# Shaping a minibinder against ribonuclease VapC

The target is ribonuclease VapC from Actinomycetes.

Target sequence: MTTTSIPVAIGDTSGLIAFFNADDKHHAAARATIASIGHLVVSPCILAELDYLLATRKGPHVSNPILGYIASRVASGRWEVPGIGPMLPAVHAVLQDYPGIGLADATNVVLAREFRTNAIVTLDWKHFRMIRPLTPHEAFHMLPGD

Starting binder: MDELEDFLDDLLFELIVLAMNYPDDKALVEIVREFNRKARELLQKFEEEISKVDDPEERKKLIEEFKKELKKLYEKYIKKIRERKKKR

Predicted complex (target, then binder):
């Protein structure tokens, strides 16, 4: 019904797995969600985790075509894989405030601030509902389904 | 040319998703890689051709012709993947 374009969103592992894996029950929703996003930001932490999980589940040969696709999205500016070194002090502060989350989740929280968005492509609603954005937003906007 | 790259990448993505249903089949991964290589060569040649054309209507016609060519290439490769799936 609505084809709302989201200018910027942060990609999380579970959402990206659903995007690439046709067997995922959320595959169609993840595809529609990512198609509606103008600029998708994927941290190096998420990229590494995505590759590991897809290669483990689908075999190591899938890494090449998947990275080829991601590299093309980055080259065209539709996706971005930013360096995270300068933001590590802020990432560390998030981990101190939320000791139950991991490094990748904390990095996504900081990236959401850096890219001025509350939109996260994820199926892990539990973690992000418990975390307050670093922007003035009251909560993260979790996609698909939120 | 972002539109053409988006179109190409959408076709590539469909092949990747289909091939991932057979994770141990290296031949399917190679089919996807060959499609991408040929599609990128086709795009590069087209970009050189259209850089010489200024007329908006002529450019529009060339873009549609390229999309048709790329779609033909895609159909050849998706057929290869589907035929290999049936053997299993």

None of these binders has been made or tested; all structures and binding effects are computed predictions.

## Step 1. Position 23

The model says that swapping the binder's Pro23 to Lys strengthens the interface. Both residues pack against target Lys58 from a binder loop, so the contacts do not explain the gain. Removing proline may let the loop settle more comfortably. The swap is kept.

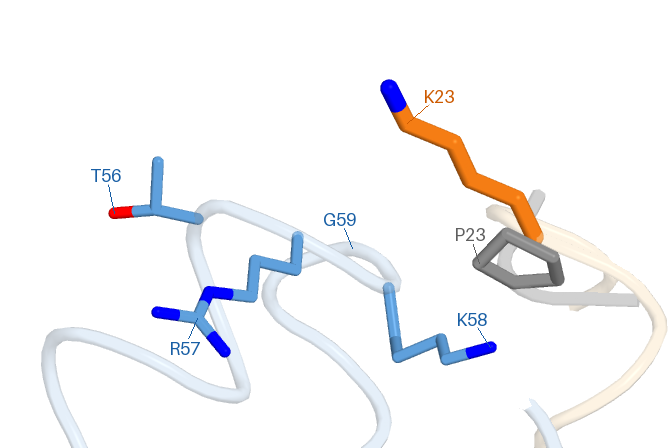
Pro23 to Lys near target Arg57, Lys58 and Gly59, with the old side chain gray, the new one orange and target residues blue. These views use one predicted model apiece and draw its polar contacts as dashes; some don't hold up in repeat predictions, and the text doesn't count them.

## Step 2. Positions 2, 13, 20 and 33

Applied together, Asp2 to Leu, Phe13 to His, Met20 to Phe and Arg33 to Leu are predicted to benefit binding.

In the binder's first helix, Phe20 retains methionine's contacts with target Phe20, Lys58, Val62 and Ile66 and adds the target's Asn21 and Leu54. A broad ring plausibly suits this largely nonpolar patch. His13 preserves the packing on target Phe19, Phe20, Arg31 and Tyr69 while hydrogen-bonding to the Phe19 backbone. Leu2 meets target Arg78, and Leu33 meets target Asn64 and Pro65, where their predecessors had no steady partner. All four swaps carry forward, with no way to divide the credit.

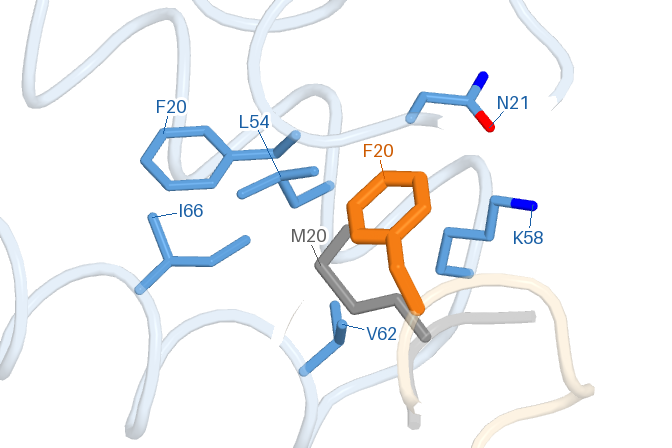
Met20 to Phe among target Phe20, Asn21, Leu54, Lys58, Val62 and Ile66.

## Step 3. Positions 2, 14, 21 and 33

With Leu2 to His, Glu14 to Gln, Asn21 to Asp and Leu33 to Lys, the predicted interaction is undermined. Neutral Gln14 still touches target Arg31 but cannot form glutamate's salt bridge. His2 trades packing on target Arg78 for a hydrogen bond to the target's Ser76 backbone, Lys33 loses target Pro65, and Asp21 only grazes the target. Binder Asp10 now pairs with Arg31, apparently without making up the losses. The set is dropped.

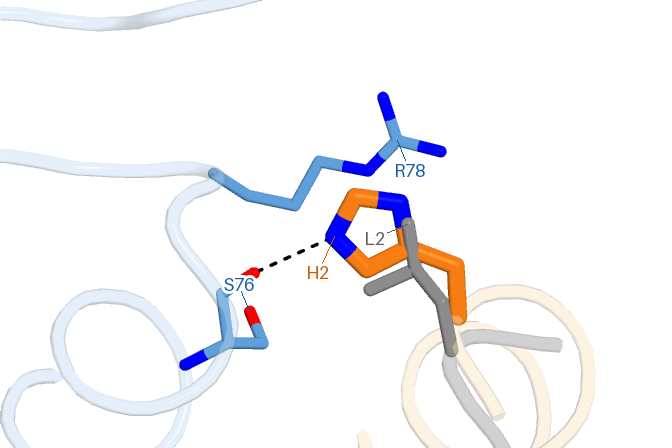
Leu2 to His beside target Ser76 and Arg78.

## Step 4. Positions 28, 36 and 45

The binder with Leu28 to Val, Asn36 to Gln and Lys45 to Ala is a stronger predicted hit than the best design so far. All three lie in its second helix, and only position 36 steadily engages the target. Asparagine just brushes target Gly68, whereas glutamine, one carbon longer, packs against it and hydrogen-bonds to its backbone. That reach is a plausible, though not isolated, source of the gain. All three swaps stay.

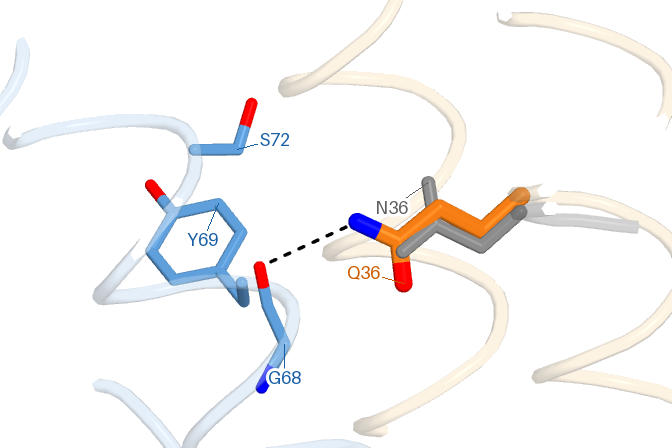
Asn36 to Gln near target Gly68, Tyr69 and Ser72.

## Step 5. Positions 2 and 40

Leu2 to Glu and Arg40 to Leu, placed in the best design so far, shift predicted binding sharply for the worse. Leu40 cannot replace arginine's hydrogen bond to target Ser72. Glu2 makes only faint contact with target Arg78, despite their opposite charges. Binder Asp9 also loses its packing on target Tyr69 and its salt bridge to target Arg73, which pairs with binder Asp10 instead. Neither swap is kept.

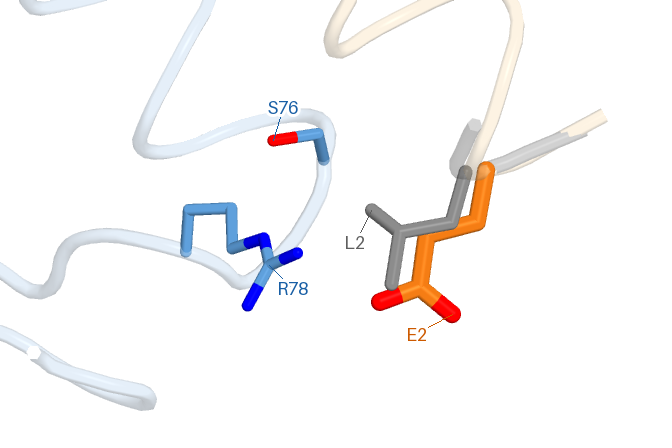
Leu2 to Glu near target Ser76 and Arg78.

## Step 6. Positions 22 and 29

Prediction places Tyr22 to Met with Val29 to Gly above the best design so far. In the binder's loop, Met22 forms a backbone hydrogen bond to target His61, where tyrosine had no steady contact. Gly29 gives up most of valine's packing on target His61 and Pro65. Meanwhile, binder Ile16 gains target Phe20 and Ile66, and the two chains' Asn21 residues hydrogen-bond. Since some other loop contacts disappear, the benefit may come from the region reseating as a whole. Both swaps are adopted.

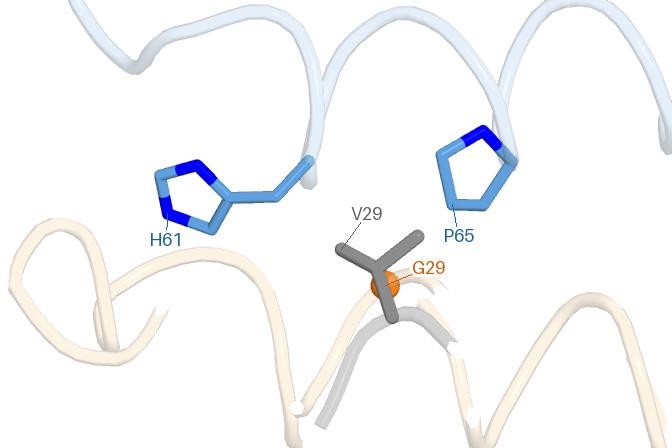
Val29 to Gly beside target His61 and Pro65.

## Step 7. Position 62

The model says that Leu62 to Met leaves the interface essentially intact. This position is in the binder's third helix, and neither side chain steadily touches the target, which fits the neutral result. Leucine stays.

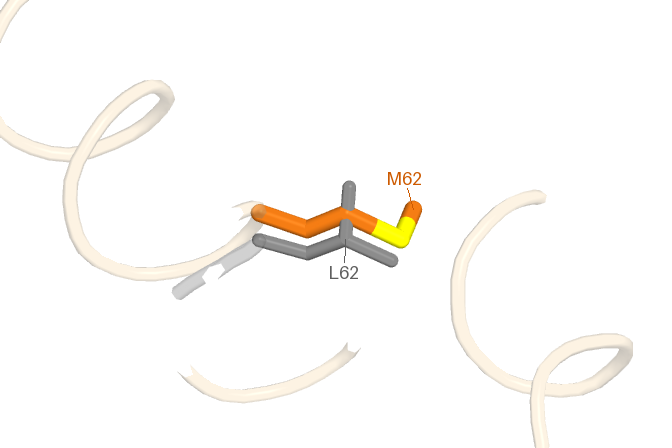
Leu62 to Met, with no target residue close enough to draw.

## Step 8. Positions 13, 14, 16 and 32

Applied to this binder, His13 to Asp, Glu14 to Met, Ile16 to Thr and Val32 to Leu are predicted to be severely detrimental. No reliable bound arrangement emerges, so the new contacts cannot be read.

The old ones show what is at stake: His13 lies against the target's aromatic residues, Glu14 pairs with target Arg31, Ile16 covers target Phe20, Pro65, Ile66 and Tyr69, and Val32 touches target Pro65. Putting small polar side chains at 13 and 16 while removing a salt bridge probably disrupts the center of the interface. All four swaps are discarded.

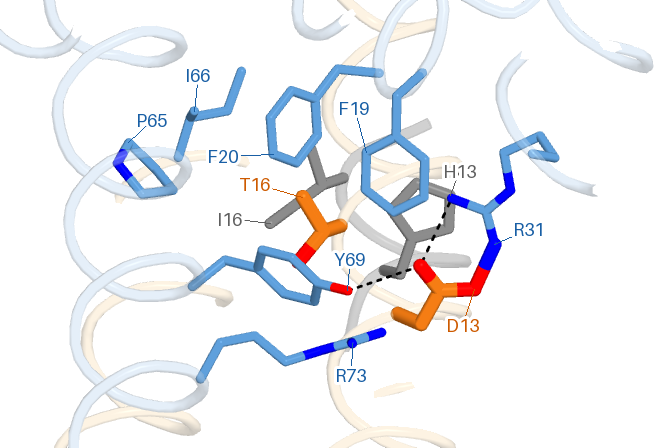
His13 to Asp and Ile16 to Thr, with target Phe19, Phe20, Arg31, Pro65, Ile66 and Tyr69.

## Step 9. Positions 24 and 29

With Asp24 to Lys and Gly29 to Glu, the predicted interaction is reinforced. Both old residues only skim the target. Lys24 extends from the binder's loop along target Lys58, Gly59 and His61. Glu29 packs on target Pro60, His61 and Asn64 and hydrogen-bonds to Asn64. Neither forms a salt bridge, so reach and fit are likelier explanations than charge pairing. Both swaps carry forward.

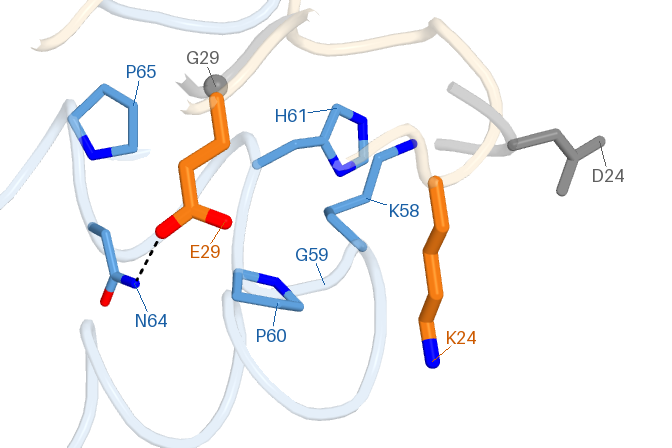
Gly29 to Glu and Asp24 to Lys along target Lys58, Gly59, Pro60, His61 and Asn64.

## Step 10. Positions 5 and 29

The binder with Glu5 to Arg and Glu29 to Lys is a much weaker predicted hit. Arg5 touches target Ser76 just as glutamate does. Lys29 gains target Pro65 but loses target Pro60 and the hydrogen bond to target Asn64. Binder Arg40 also lets go of target Ser72. Two charge reversals may additionally be costly against a surface rich in arginine and lysine. Both glutamates are retained.

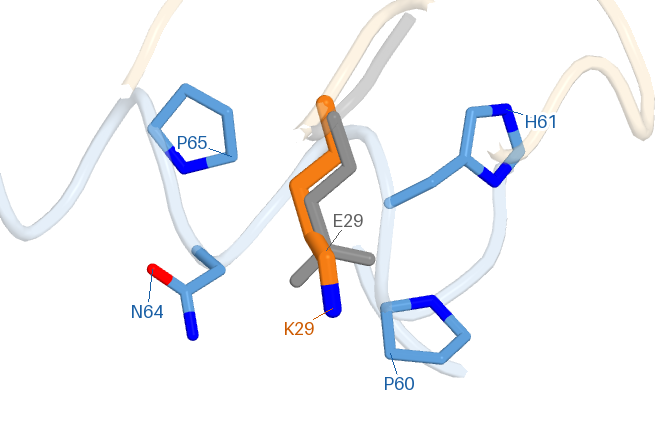
Glu29 to Lys beside target Pro60, His61, Asn64 and Pro65.

## Step 11. Positions 20 and 36

Phe20 to Glu and Gln36 to Tyr, placed in the best design so far, shift predicted binding very unfavorably. The binder docks differently. Glu20 has no steady partner, and Tyr36 leaves target Gly68 for target His27, Ala28 and Arg31. Burying a carboxylate in the ring's nonpolar site would be expensive, which may explain the move, although the tyrosine could contribute. The pair is rejected.

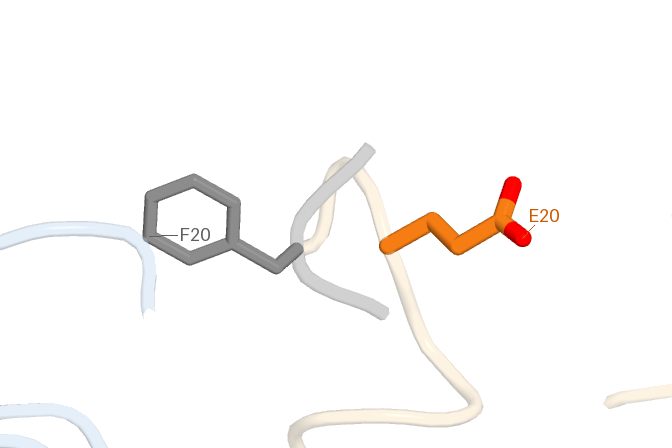
Phe20 to Glu, with the earlier binder superimposed on the new pose and no target residue near enough to draw.

## Step 12. Positions 19, 22 and 24

Prediction ranks Ala19 to Gly, Met22 to Lys and Lys24 to Asn below the best design so far. Lys22 preserves the backbone hydrogen bond to target His61, but Gly19 loses the one alanine makes to that residue. Glycine may also loosen the end of the binder's first helix. The shorter Asn24 no longer reaches target Lys58 or Gly59 and only grazes His61. None is kept.

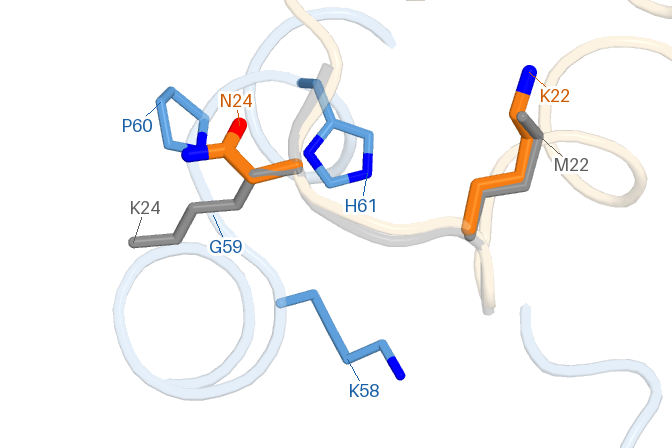
Lys24 to Asn and Met22 to Lys near target Lys58, Gly59, Pro60 and His61.

## Step 13. Positions 2 and 29

The model says that Leu2 to Val with Glu29 to Pro weakens the interface. Valine, shorter than leucine, makes only glancing contact with target Arg78. Pro29 rests on target His61 and Pro65 but offers no side-chain hydrogen bond to target Asn64, and it may strain the binder's second helix. Binder Met22 also loses its bond to His61. Both swaps are dropped.

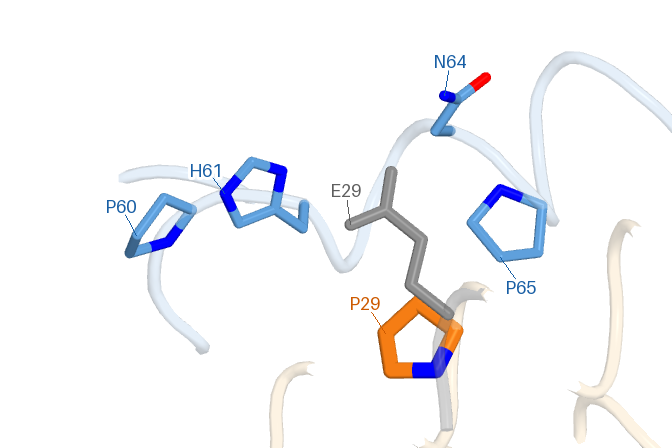
Glu29 to Pro beside target Pro60, His61, Asn64 and Pro65.

## Step 14. Positions 20, 29 and 40

Applied together, Phe20 to Ile, Glu29 to Arg and Arg40 to Glu are predicted to be detrimental to binding. Ile20 gains a backbone hydrogen bond to target His61 but misses target Leu54 and Ile66, suggesting that it fills the patch less fully than the ring. Arg29 loses target Pro60 and Asn64, and Glu40 fails to maintain the bond to target Ser72. The best design so far stands.

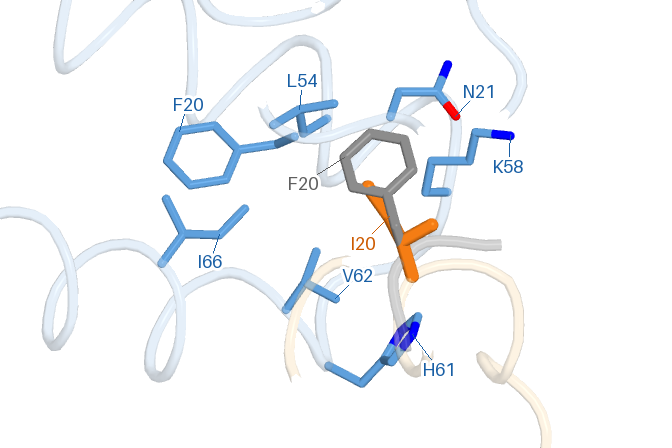
Phe20 to Ile among target Phe20, Leu54, Lys58, His61, Val62 and Ile66.

## Step 15. Positions 14 and 19

With Glu14 to Phe and Ala19 to Val, the predicted interaction is undermined. Phe14 forfeits the salt bridge to target Arg31 and finds no steady contact in return. Val19 loses the backbone hydrogen bond to target His61, perhaps because its branched side chain alters how the helix end sits. Neither swap is adopted.

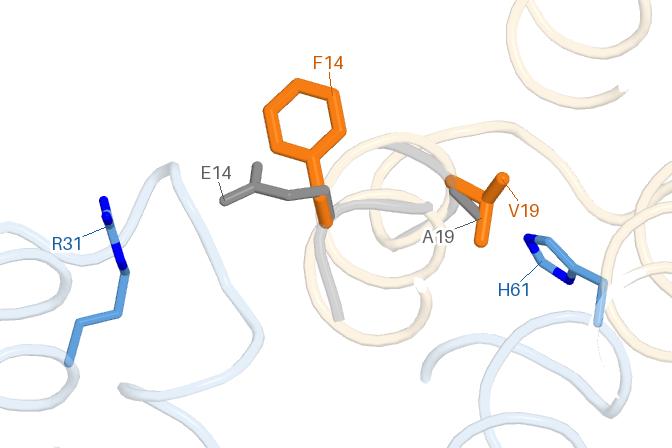
Ala19 to Val and Glu14 to Phe, with target His61 and Arg31.

## Step 16. Positions 6 and 20

The binder with Asp6 to Gly and Phe20 to Ile is a far weaker predicted hit. Glycine removes the salt bridges to target Arg73 and Arg78, and binder Leu2 also loses Arg78. Ile20 reaches target Leu54 this time but misses the target's Asn21 and Ile66. The same isoleucine accompanies a smaller decline in step 14, which points toward Asp6 being important, although the other swaps differ. The pair is discarded.

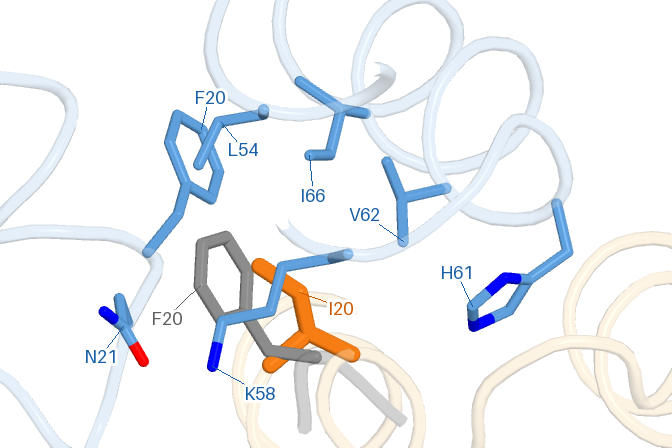
Phe20 to Ile with target Phe20, Asn21, Leu54, Lys58, Val62 and Ile66.

## Step 17. Positions 13, 20 and 29

His13 to Tyr, Phe20 to Leu and Glu29 to Val, placed in the best design so far, shift predicted binding unfavorably. Tyr13 keeps the hydrogen bond to the target's Phe19 backbone but loses target Phe20. Leu20 no longer reaches target Asn21, Leu54 or Lys58, and Val29 touches target His61 and Pro65 without bonding to Asn64. Nonpolar character alone appears insufficient without the right shape. The set is not kept.

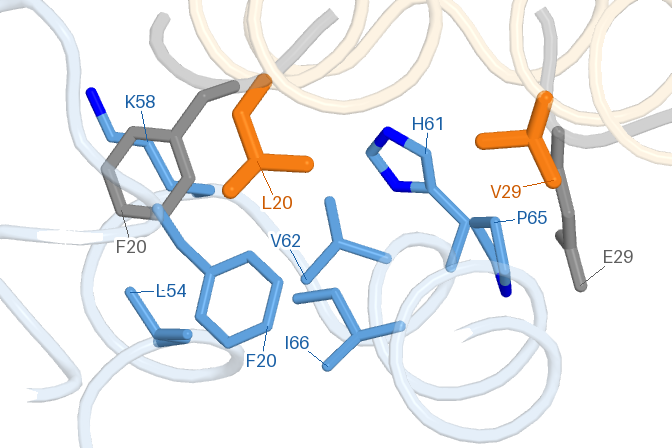
Phe20 to Leu and Glu29 to Val near target Phe20, Leu54, Lys58, His61, Val62, Pro65 and Ile66.

## Step 18. Positions 9, 20, 24 and 29

Prediction puts Asp9 to Ala, Phe20 to Ala, Lys24 to Thr and Glu29 to Gln far below the best design so far. Ala9 still touches target Arg73 but loses the salt bridge, along with the hydrogen bond to target Ser72 and the packing on target Tyr69. Ala20 and Thr24 only skim the surface, and binder Asn21 loses its hydrogen bonds. Even Gln29, similar in size to glutamate, misses target Asn64. These scattered losses probably add up, and all four swaps are rejected.

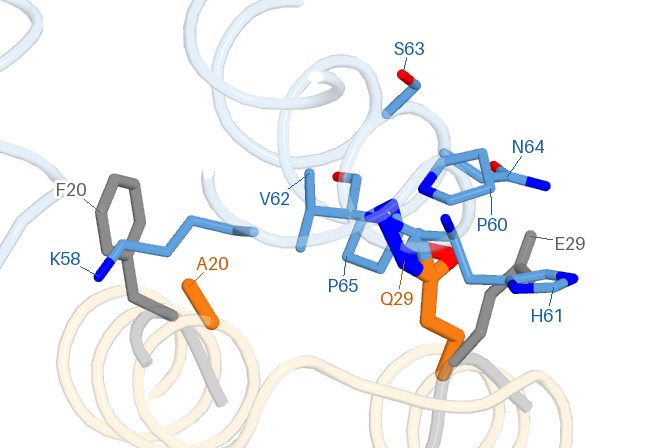
Phe20 to Ala and Glu29 to Gln near target Lys58, Pro60, His61, Val62, Asn64 and Pro65.

## What VapC asks of a binder

The best design overall comes from step 9 and combines the swaps of steps 1, 2, 4, 6 and 9. Its interface is confidently modelled, and it is predicted to bind far better than the starting design.

Final binder: MLELEDFLDDLLHELIVLAFNMKKDKAVEEIVLEFQRKARELLQAFEEEISKVDDPEERKKLIEEFKKELKKLYEKYIKKIRERKKKR

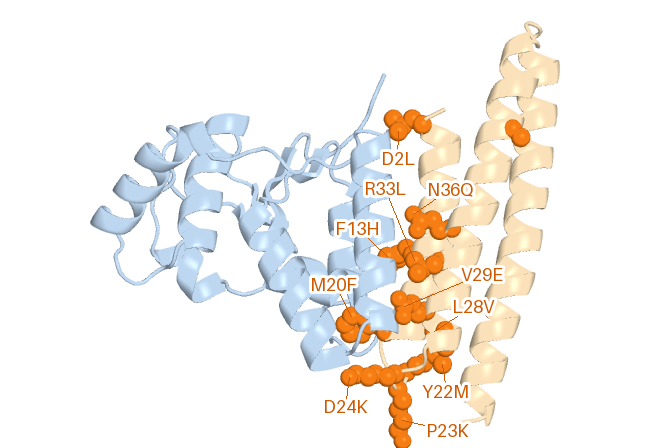
The whole final complex, with the target pale blue, the binder pale orange and side chains that differ from the start as orange spheres.

Most swaps come in groups, so preferences at individual positions are inferences. At the center, the predictions favor a binder with aromatic Phe20 and nonpolar Ile16 against the patch around target Phe20 and Ile66. Beside them, His13 combines ring packing with a hydrogen bond to the target's backbone. Along the same helix, they favor acidic Asp6, Asp9 and Glu14 opposite target Arg78, Arg73 and Arg31, with Leu2 lying against Arg78.

Around the binder's loop, they favor Ala19 and Met22, whose backbones bond to target His61, together with Lys23 and a long Lys24. On the second helix, they favor polar side chains that reach their partners: Glu29 to target Asn64, Gln36 to the target's Gly68 backbone and Arg40 to target Ser72. Nonpolar Val32 and Leu33 cover target Pro65.

The predictions disfavor shrinking or charging the central packing residues, removing the first helix's interface acids, and replacing Glu29 or Arg40 with side chains that give up their hydrogen bonds.